Designing a minibinder for an ImmA/IrrE family metallo-endopeptidase from Lapidilactobacillus

Target sequence: MMMNDNFMQSTLNFAFDHNIRYELTSAMNSDTPSGSSAYHRSIVINLNWYDQQQLPFVVAHETAHVLCSHRGISYFCDSSNSATEAEANRTAVDILVPMYFEDIDPEDANYHAFLDSFHIGESMADYSIDTIDDFYHGNLELL

Starting binder sequence: MSKKLFPFHFDGHDFALDEDDNLYLVNIEEKKMTKISEDNLTGITEDVYNKALQFGKVAKELLQ

Backbone model:
């Protein structure tokens, strides 16, 4: 594992550094989604989420809705195919890759391990491979 | 009339919460709101009702 094993903290710090207010709540059931408001630059994270290992990706995904200025109230949904959800997923990968790989040598980099660490769906495999490659070649655009 | 509403879209439906956390299903085309409760789900499932109420209350309180 990386020098920084607390990816939940790293993604919340990223939101804070981008002037995004985050709220952590235990007031929702395990299957009620986290959400975001781009207009208010805020996210709310369900600490009771049934997939605890996925929470850093959930934080990055809701942060991405704010960074991308997706209108209205957004919520985390694994099954959506909308353009805004796809953009949020790509942006979340952009956020997580530098955090995950910063202390991993390129010859040890493994995109399956990255996806597995955050329970990111296999539909993101090709994008993740490209983003990891961009990271190691110094081509990843910083957010 | 002067009542403040918190509108939100969730699970393919348009909802609103009032100041007392009463949940409404909104029909934008007909300009109509129907109050929903455990006793009158107005065609949504209990699961969707519970999630919408929880999400809406948290969003109203914490995302603004």
């Amino acid at each position: 594992m990386m020098m920084n094993d607390n990816f939940m903290q790293s993604t919340l710090n990223f939101a804070f550094d981008h002037n995004i207010r985050y709220e952590l709540t235990s007031a929702m059931n395990s299957d009620t989604p986290s959400g975001s408001s781009a207009y208010h630059r805020s996210i709310v994270i369900n600490l009771n989420w049934y997939d605890q290992q996925q929470l850093p990706f959930v934080v990055a995904h809701e942060t991405a809705h704010v960074l991308c200025s997706h209108r209205g109230i957004s919520y985390f949904c694994d099954s959506s195919n909308s353009a805004t959800e796809a953009e949020a997923n790509r942006t979340a990968v952009d956020i997580l890759v530098p955090m995950y790989f910063e202390d991993i040598d390129p010859e040890d980099a493994n995109y399956h391990a990255f996806l597995d660490s955050f329970h990111i769906g296999e539909s993101m495999a090709d994008y993740s491979i490209d983003t990891i490659d961009d990271f190691y070649h110094g081509n990843l655009e910083l957010l | 009339m002067s009542k403040k509403l918190f509108p939100f879209h969730f699970d393919g439906h348009d909802f609103a919460l009032d100041e007392d956390d009463n949940l409404y299903l909104v029909n934008i085309e007909e300009k109509k709101m129907t109050k929903i409760s455990e006793d009158n789900l107005t065609g949504i499932t209990e699961d969707v009702y519970n999630k919408a109420l929880q999400f809406g209350k948290v969003a109203k309180e914490l995302l603004q």

All structures and binding changes described here came from computer predictions, not measurements.

1. The first trial, Phe55Ser + Leu63Ser, replaced two residues in the binder's helix. Phe55 had rested on the target's Gly35, Ile73 and Tyr75, while Leu63 lay against Gly35 to Ser37, Ser42 to Val44, and Ile73. The pair was predicted to impair binding severely compared with the starting design, the first baseline. No reliable pose emerged, probably because two small polar serines could not cover the same surface.

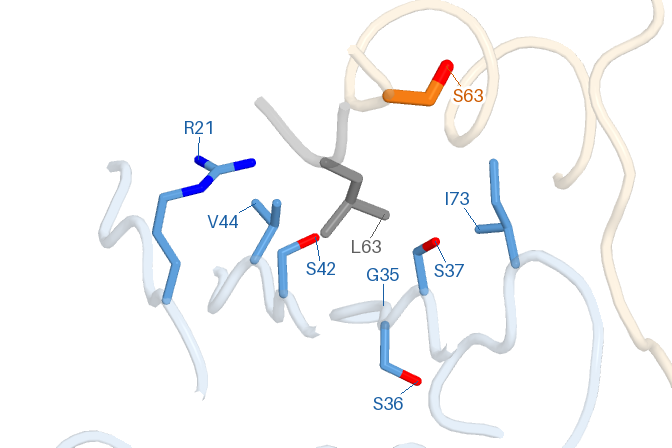
Leu63Ser near target Ser42, Val44 and Ile73, with the old side chain gray, the new one orange and target residues blue. These views use one predicted model apiece and draw its polar contacts as dashes; the text follows the consensus of the predictions, so the two can differ.

2. His9Met + Gln64Leu changed a first-strand histidine that grazed the target's Ile73 and Tyr75, and the terminal glutamine, which touched target His40 and hydrogen-bonded through its backbone to target Arg21. Predicted binding fell sharply. The binder's placement became uncertain, and the old contacts offered little explanation.

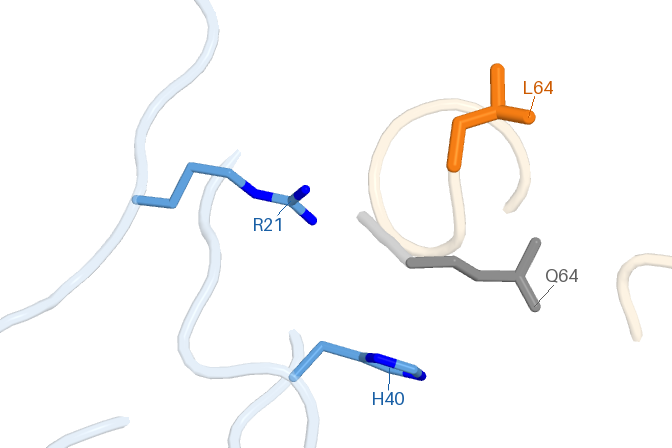
Gln64Leu with target Arg21 and His40.

3. Asp11Asn + Leu63Pro altered a loop residue whose backbone bonded to target Tyr75, along with the leucine lying on target Ser42 and Val44. This was predicted to impair binding. In a shifted pose, Asn11 touched target Pro33 and Pro63 only brushed target Glu23, although the binder's first strand gained contacts with target Ser37, Tyr39 and His40. Proline lacks leucine's reach and fits helices poorly, which may explain the loss.

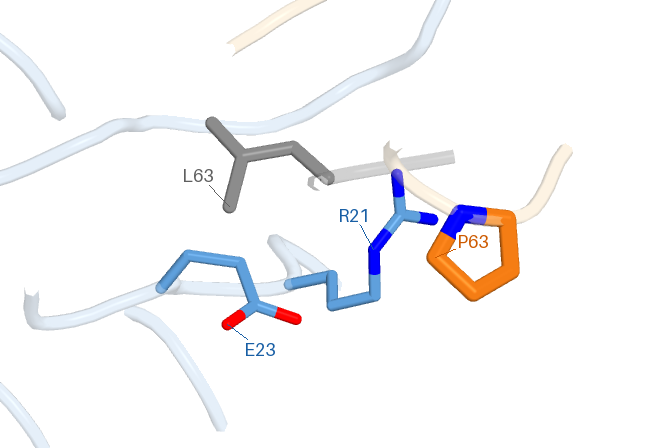
Leu63Pro with target Arg21 and Glu23, the old binder superimposed on the new pose.

4. In Phe6Ile + Gln54Thr, the binder's Phe6 had touched target Ile73, and its Gln54 had lain against target Met28 and hydrogen-bonded to Asn29 and Thr32. The trial was predicted to impair binding greatly and gave no dependable pose. Threonine may have been too short for those bonds, though the lost aromatic ring could also have mattered.

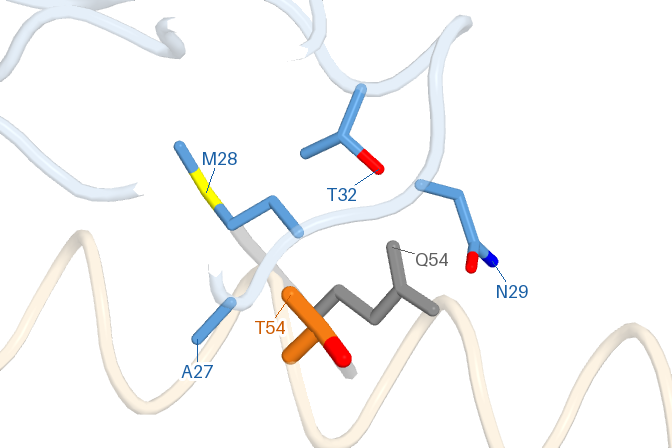
Gln54Thr beside target Met28, Asn29 and Thr32.

5. Gln54His + Leu63Met replaced the glutamine bonded to target Asn29 and Thr32 and the leucine on target Ser42 and Val44. Predicted binding was essentially unchanged, so the baseline stayed. His54 bonded to the target's Ala27 backbone and touched Met28, while Met63 met target Ser37, His40 and Ser42. The pose shifted, and new first-strand contacts may have offset those lost with target Ile73 and Tyr75.

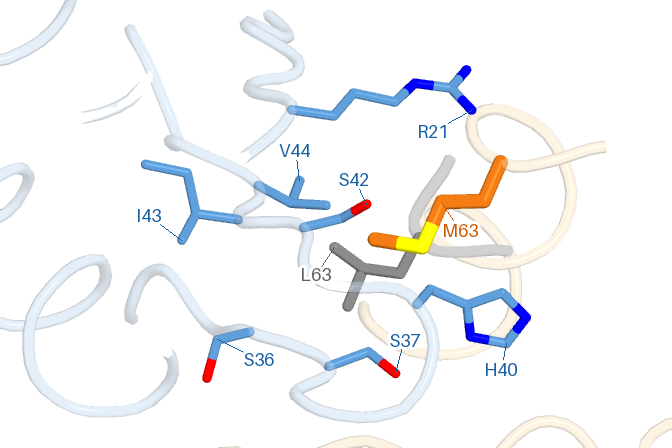
Leu63Met among target Ser37, His40, Ser42 and Val44.

6. Phe55Thr + Leu63Arg returned to the two helix residues that shared target Gly35 and Ile73. A large loss of binding was predicted. The complex could not be modelled reliably. As in trial 1, both hydrophobic side chains had become polar, which plausibly suited this largely uncharged patch poorly.

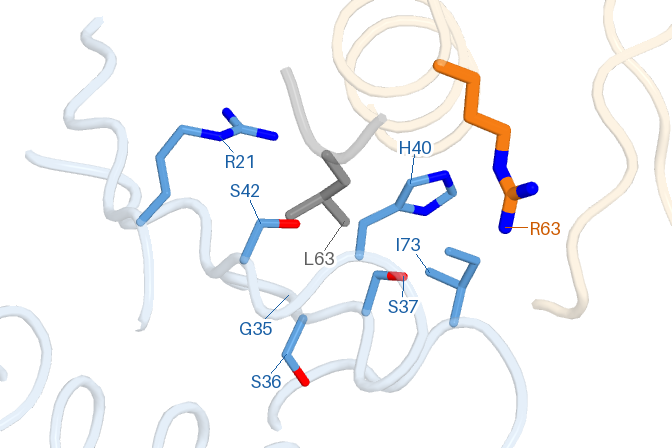
Leu63Arg near target Ser37, Ser42 and Ile73, the variant superimposed on the earlier pose.

7. Phe6Leu + Leu63Ile changed two binder residues that both touched target Ile73. Together they were predicted to impair binding strongly, leaving the pose unresolved. Both replacements stayed hydrophobic, so shape may have mattered, but neither could be blamed alone.

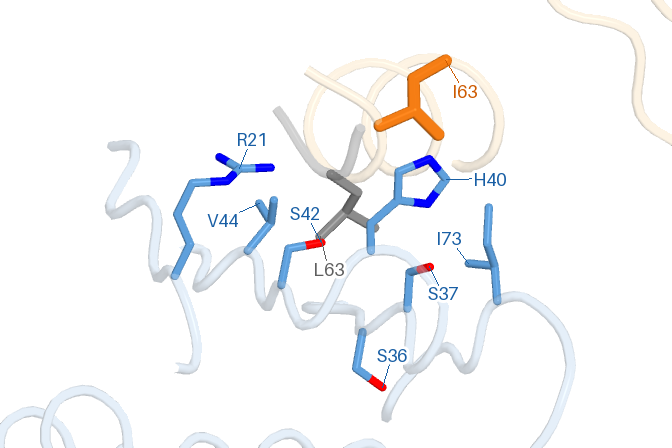
Leu63Ile near target Ser42, Val44 and Ile73.

8. Phe10Leu + Gln64Tyr replaced the binder ring resting on target Pro33 and Tyr75 and the terminal residue beside target Arg21 and His40. Binding was predicted to be much weaker, and no trustworthy arrangement was found. Aromatic rings stack well against proline, so leucine may have been a poor substitute, although the bulkier terminus was another suspect.

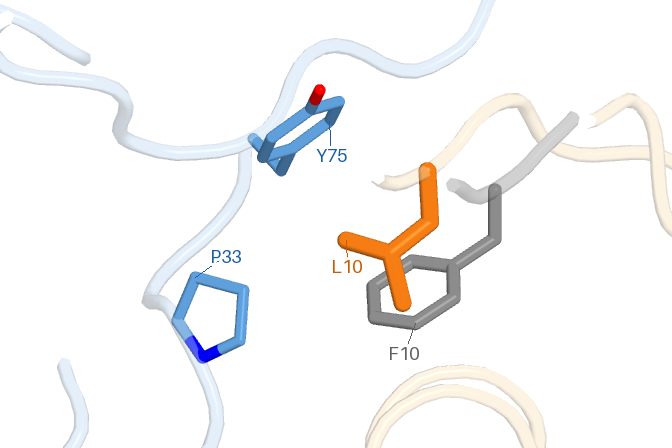
Phe10Leu with target Pro33 and Tyr75.

9. Glu29Asp + Gln54Glu changed a binder loop residue with no lasting target contact and the glutamine bonded to target Asn29 and Thr32. The pair was predicted to improve binding greatly and became the baseline. Glu54 kept those hydrogen bonds and lay against target Met28 and Thr32, while Asp29 merely skimmed target Ser79. The pose shifted: binder Phe6 moved from target Ile73 to His40, binder Pro7 engaged target Ser37 and Tyr39, and binder residues 10 and 11 left target Tyr75. Glutamate has glutamine's reach and may have accepted stronger hydrogen bonds, but its effect was not isolated. Similar first-strand contacts had appeared in trials 3 and 5, so they alone did not explain the gain.

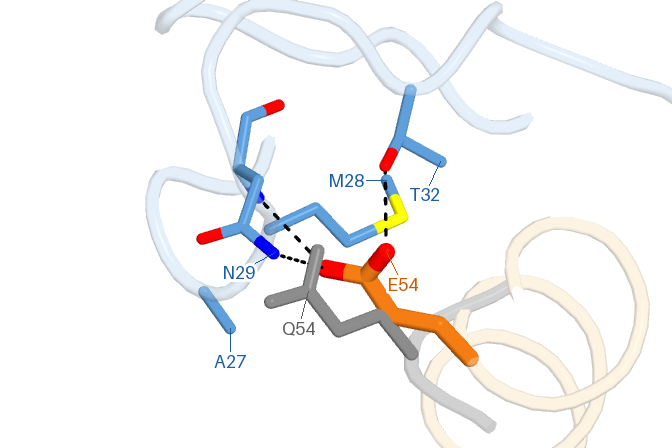
Gln54Glu beside target Met28, Asn29 and Thr32.

10. Phe10Val + Glu54Gln shrank the binder side chain now on target Thr32 and Pro33, and restored glutamine beside target Asn29. This was predicted to impair binding substantially. The binder sat differently, and Val10 had no stable contact. Gln54 still bonded to target Asn29 and Thr32 but lost Met28 and the bond to the Asn29 backbone. Weakening two neighboring holds on one target loop was a likely cause.

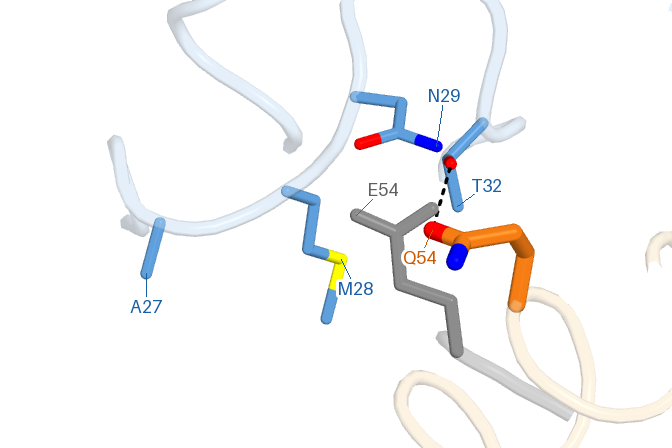
Glu54Gln with target Met28, Asn29 and Thr32.

11. Asp21Gly + Leu62Phe replaced a third-strand binder residue with no persistent target contact and a helix leucine that touched target Glu23 and Thr25, its backbone bonding to target Arg21. Predicted binding dropped steeply. Phe62 met target Glu23 and Val44 without that bond, and the first strand slid back to target Ile73 and Tyr75. The larger ring may have displaced the helix, or glycine may have loosened the binder's sheet.

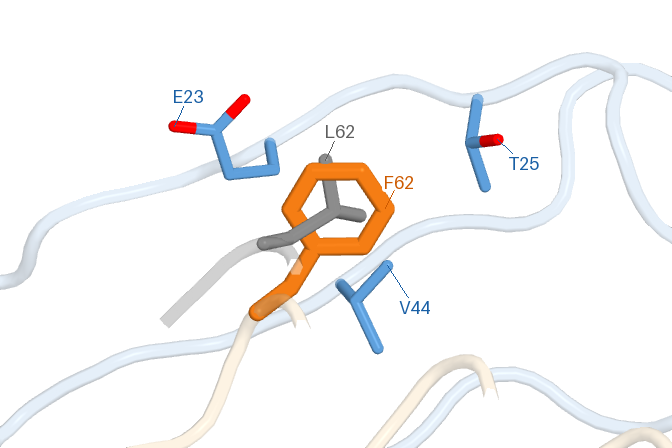
Leu62Phe among target Glu23, Thr25 and Val44.

12. Gly12Arg + Asp14Thr involved a binder loop glycine just within reach of target Asn81 and Glu85, and a second-strand aspartate with no regular target contact. The replacements were predicted to impair binding heavily. Neither new residue engaged the target, and binder Lys51 lost contact with target Thr32. That hardly explained so large an effect; perhaps the turn needed glycine's flexibility.

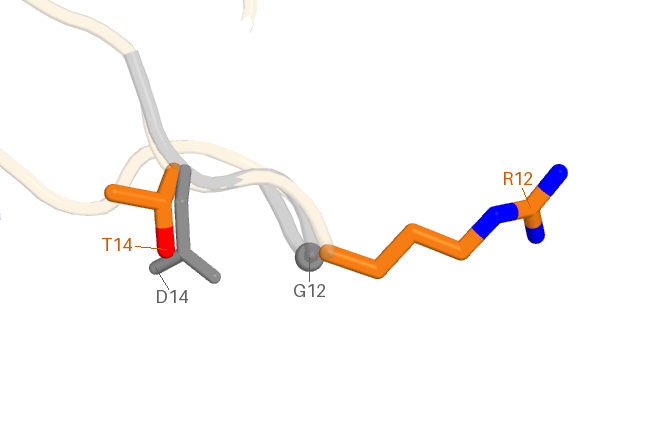
Gly12Arg + Asp14Thr, the old binder superimposed on the new pose, with no target residue close enough to draw.

13. Asp29Glu + Phe55Val restored glutamate at the binder position skimming target Ser79, and replaced the ring now covering target Met28, Ser34, Gly35 and Val44. The prediction was for far weaker binding, with no settled pose. Valine probably could not fill the space above the target's small serine and glycine, though the reversion may have contributed.

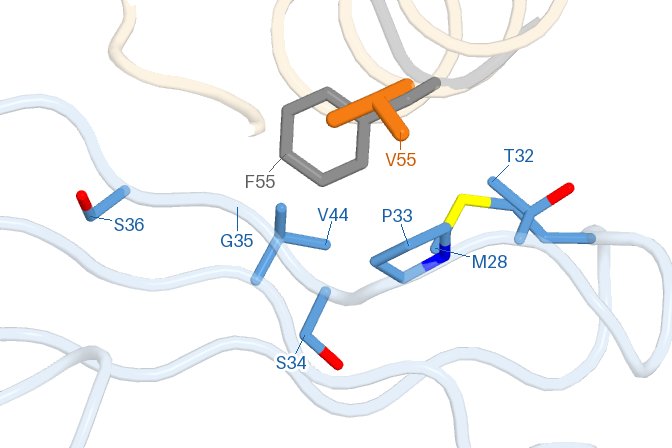
Phe55Val near target Met28, Ser34, Gly35 and Val44.

14. Pro7Lys + Leu62Phe changed the binder proline that touched target Tyr39 and bonded through its backbone to target Ser37, plus the leucine on target Glu23 and Thr25. The pair was predicted to impair binding severely, and the binder could not be placed with confidence. Phe62 had now featured in two large losses, suggesting crowding, but losing the rigid proline could also have hurt.

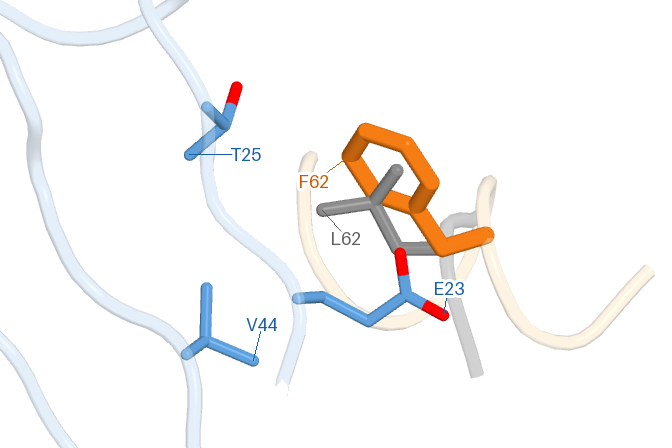
Leu62Phe with target Glu23, Thr25 and Val44, the variant superimposed on the earlier pose.

15. Phe6Asn + Phe55Ser replaced two binder rings, one against target His40 and the other over target Met28 and Gly35. Predicted binding was much poorer, and no credible pose remained. Small polar side chains presumably left both surfaces uncovered.

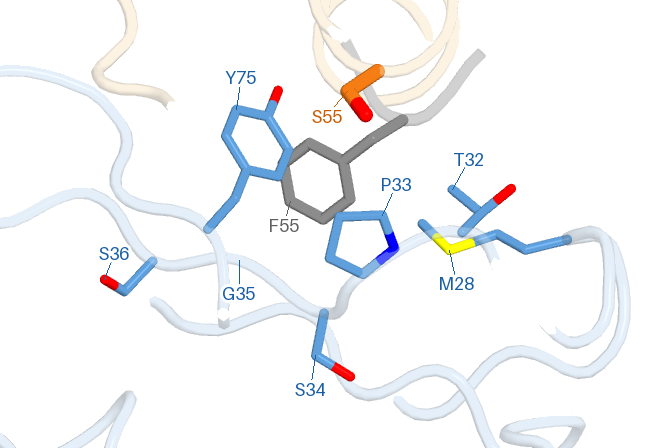
Phe55Ser near target Met28, Ser34 and Gly35.

16. Asp11Ala + Glu46Lys changed a binder loop aspartate that only grazed target Pro33 and a helix glutamate with no sustained target contact. This was predicted to improve binding, and it became the baseline. Neither new residue held a contact, though binder Glu54 now also pressed against target Asn29. The contacts explained little; reduced negative charge may have suited this acidic target, although adding positive charge had not sufficed in trial 12.

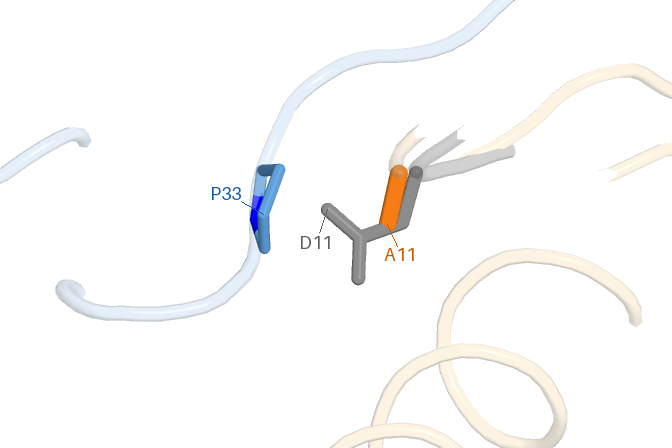
Asp11Ala with target Pro33.

17. Val48Thr + Leu63Ile altered a binder helix valine without a consistent target contact and the leucine now touching target Arg21, His40, Ser42 and Val44. Binding was predicted to stay about the same, and the baseline was kept. Thr48 did not engage the target, while Ile63 retained the last three contacts and bonded through its backbone to Arg21. Isoleucine evidently fitted here, so the loss in trial 7 may have reflected Phe6Leu or the earlier pose.

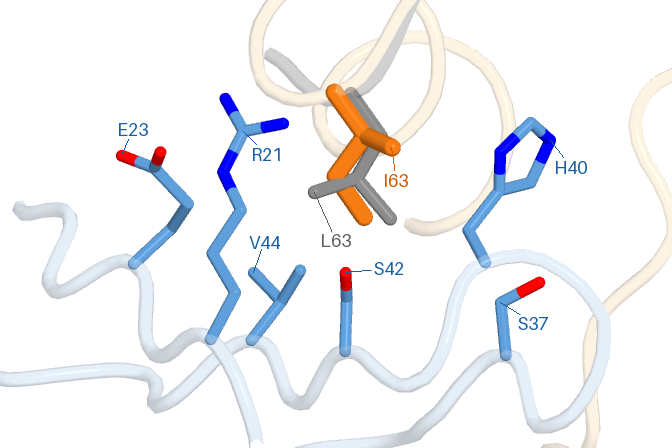
Leu63Ile among target Arg21, His40, Ser42 and Val44.

18. Met33Phe + Lys51Phe replaced a fourth-strand binder residue with no lasting target contact and the helix lysine that touched target Thr32, formed a salt bridge with target Asp31 and bonded to its backbone. The trial was predicted to impair binding. Phe33 did not engage the target, and Phe51 lay against target Asp31, Thr32 and Pro33 without either polar interaction. Binder Phe10 gained target Ser34, while binder Glu54 packed less against target Asn29. The added packing probably failed to repay the lost charge pairing.

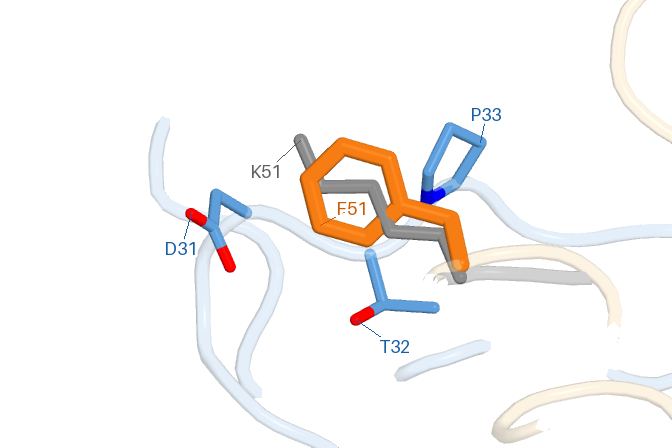
Lys51Phe with target Asp31, Thr32 and Pro33.

The best design came from trial 16 and carried Asp11Ala + Glu29Asp + Glu46Lys + Gln54Glu. Its interface was modelled with confidence, and it was predicted to bind far better than the starting design.

Final binder sequence: MSKKLFPFHFAGHDFALDEDDNLYLVNIDEKKMTKISEDNLTGITKDVYNKALEFGKVAKELLQ

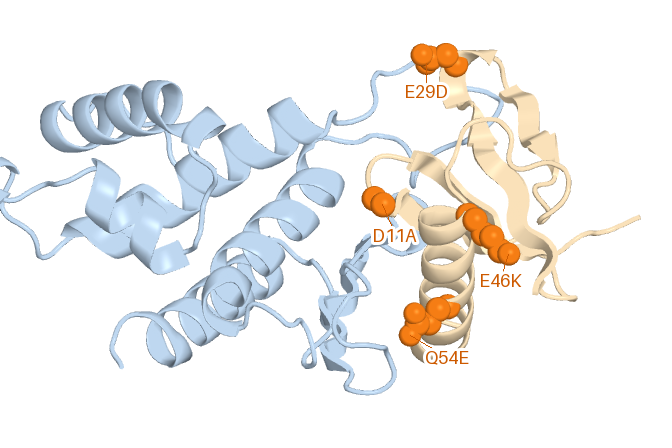
The final complex, with the target pale blue, the binder pale orange and side chains differing from the start as orange spheres.

The predictions favored a binder helix that matched the chemistry of the target's Ala27 to Gly35 stretch: positively charged Lys51 against Asp31, hydrogen-bond-accepting Glu54 against Asn29 and Thr32, and a large aromatic Phe55 over Met28 and Gly35. Binder Val58 added hydrophobic contact but was never varied. At the helix's end, the predictions favored leucine at position 62 and leucine or isoleucine at 63, along the target strands bearing Arg21, Glu23 and Val44.

The binder's first strand supplied the other main hold, with aromatic Phe6 and Phe10 on target His40 and Pro33, and Pro7 on target Tyr39. Binder His9 paired backbones with target Ser36, touched His65 and hydrogen-bonded to Glu85, while binder Ile28 rested on target Arg71. Because replacements always came in pairs, individual preferences remained inferences. Within that limit, the predictions favored avoiding smaller side chains at binder positions 6, 10 and 55, phenylalanine at 51 or 62, serine, arginine or proline at 63, and the loss of Pro7 or Gly12.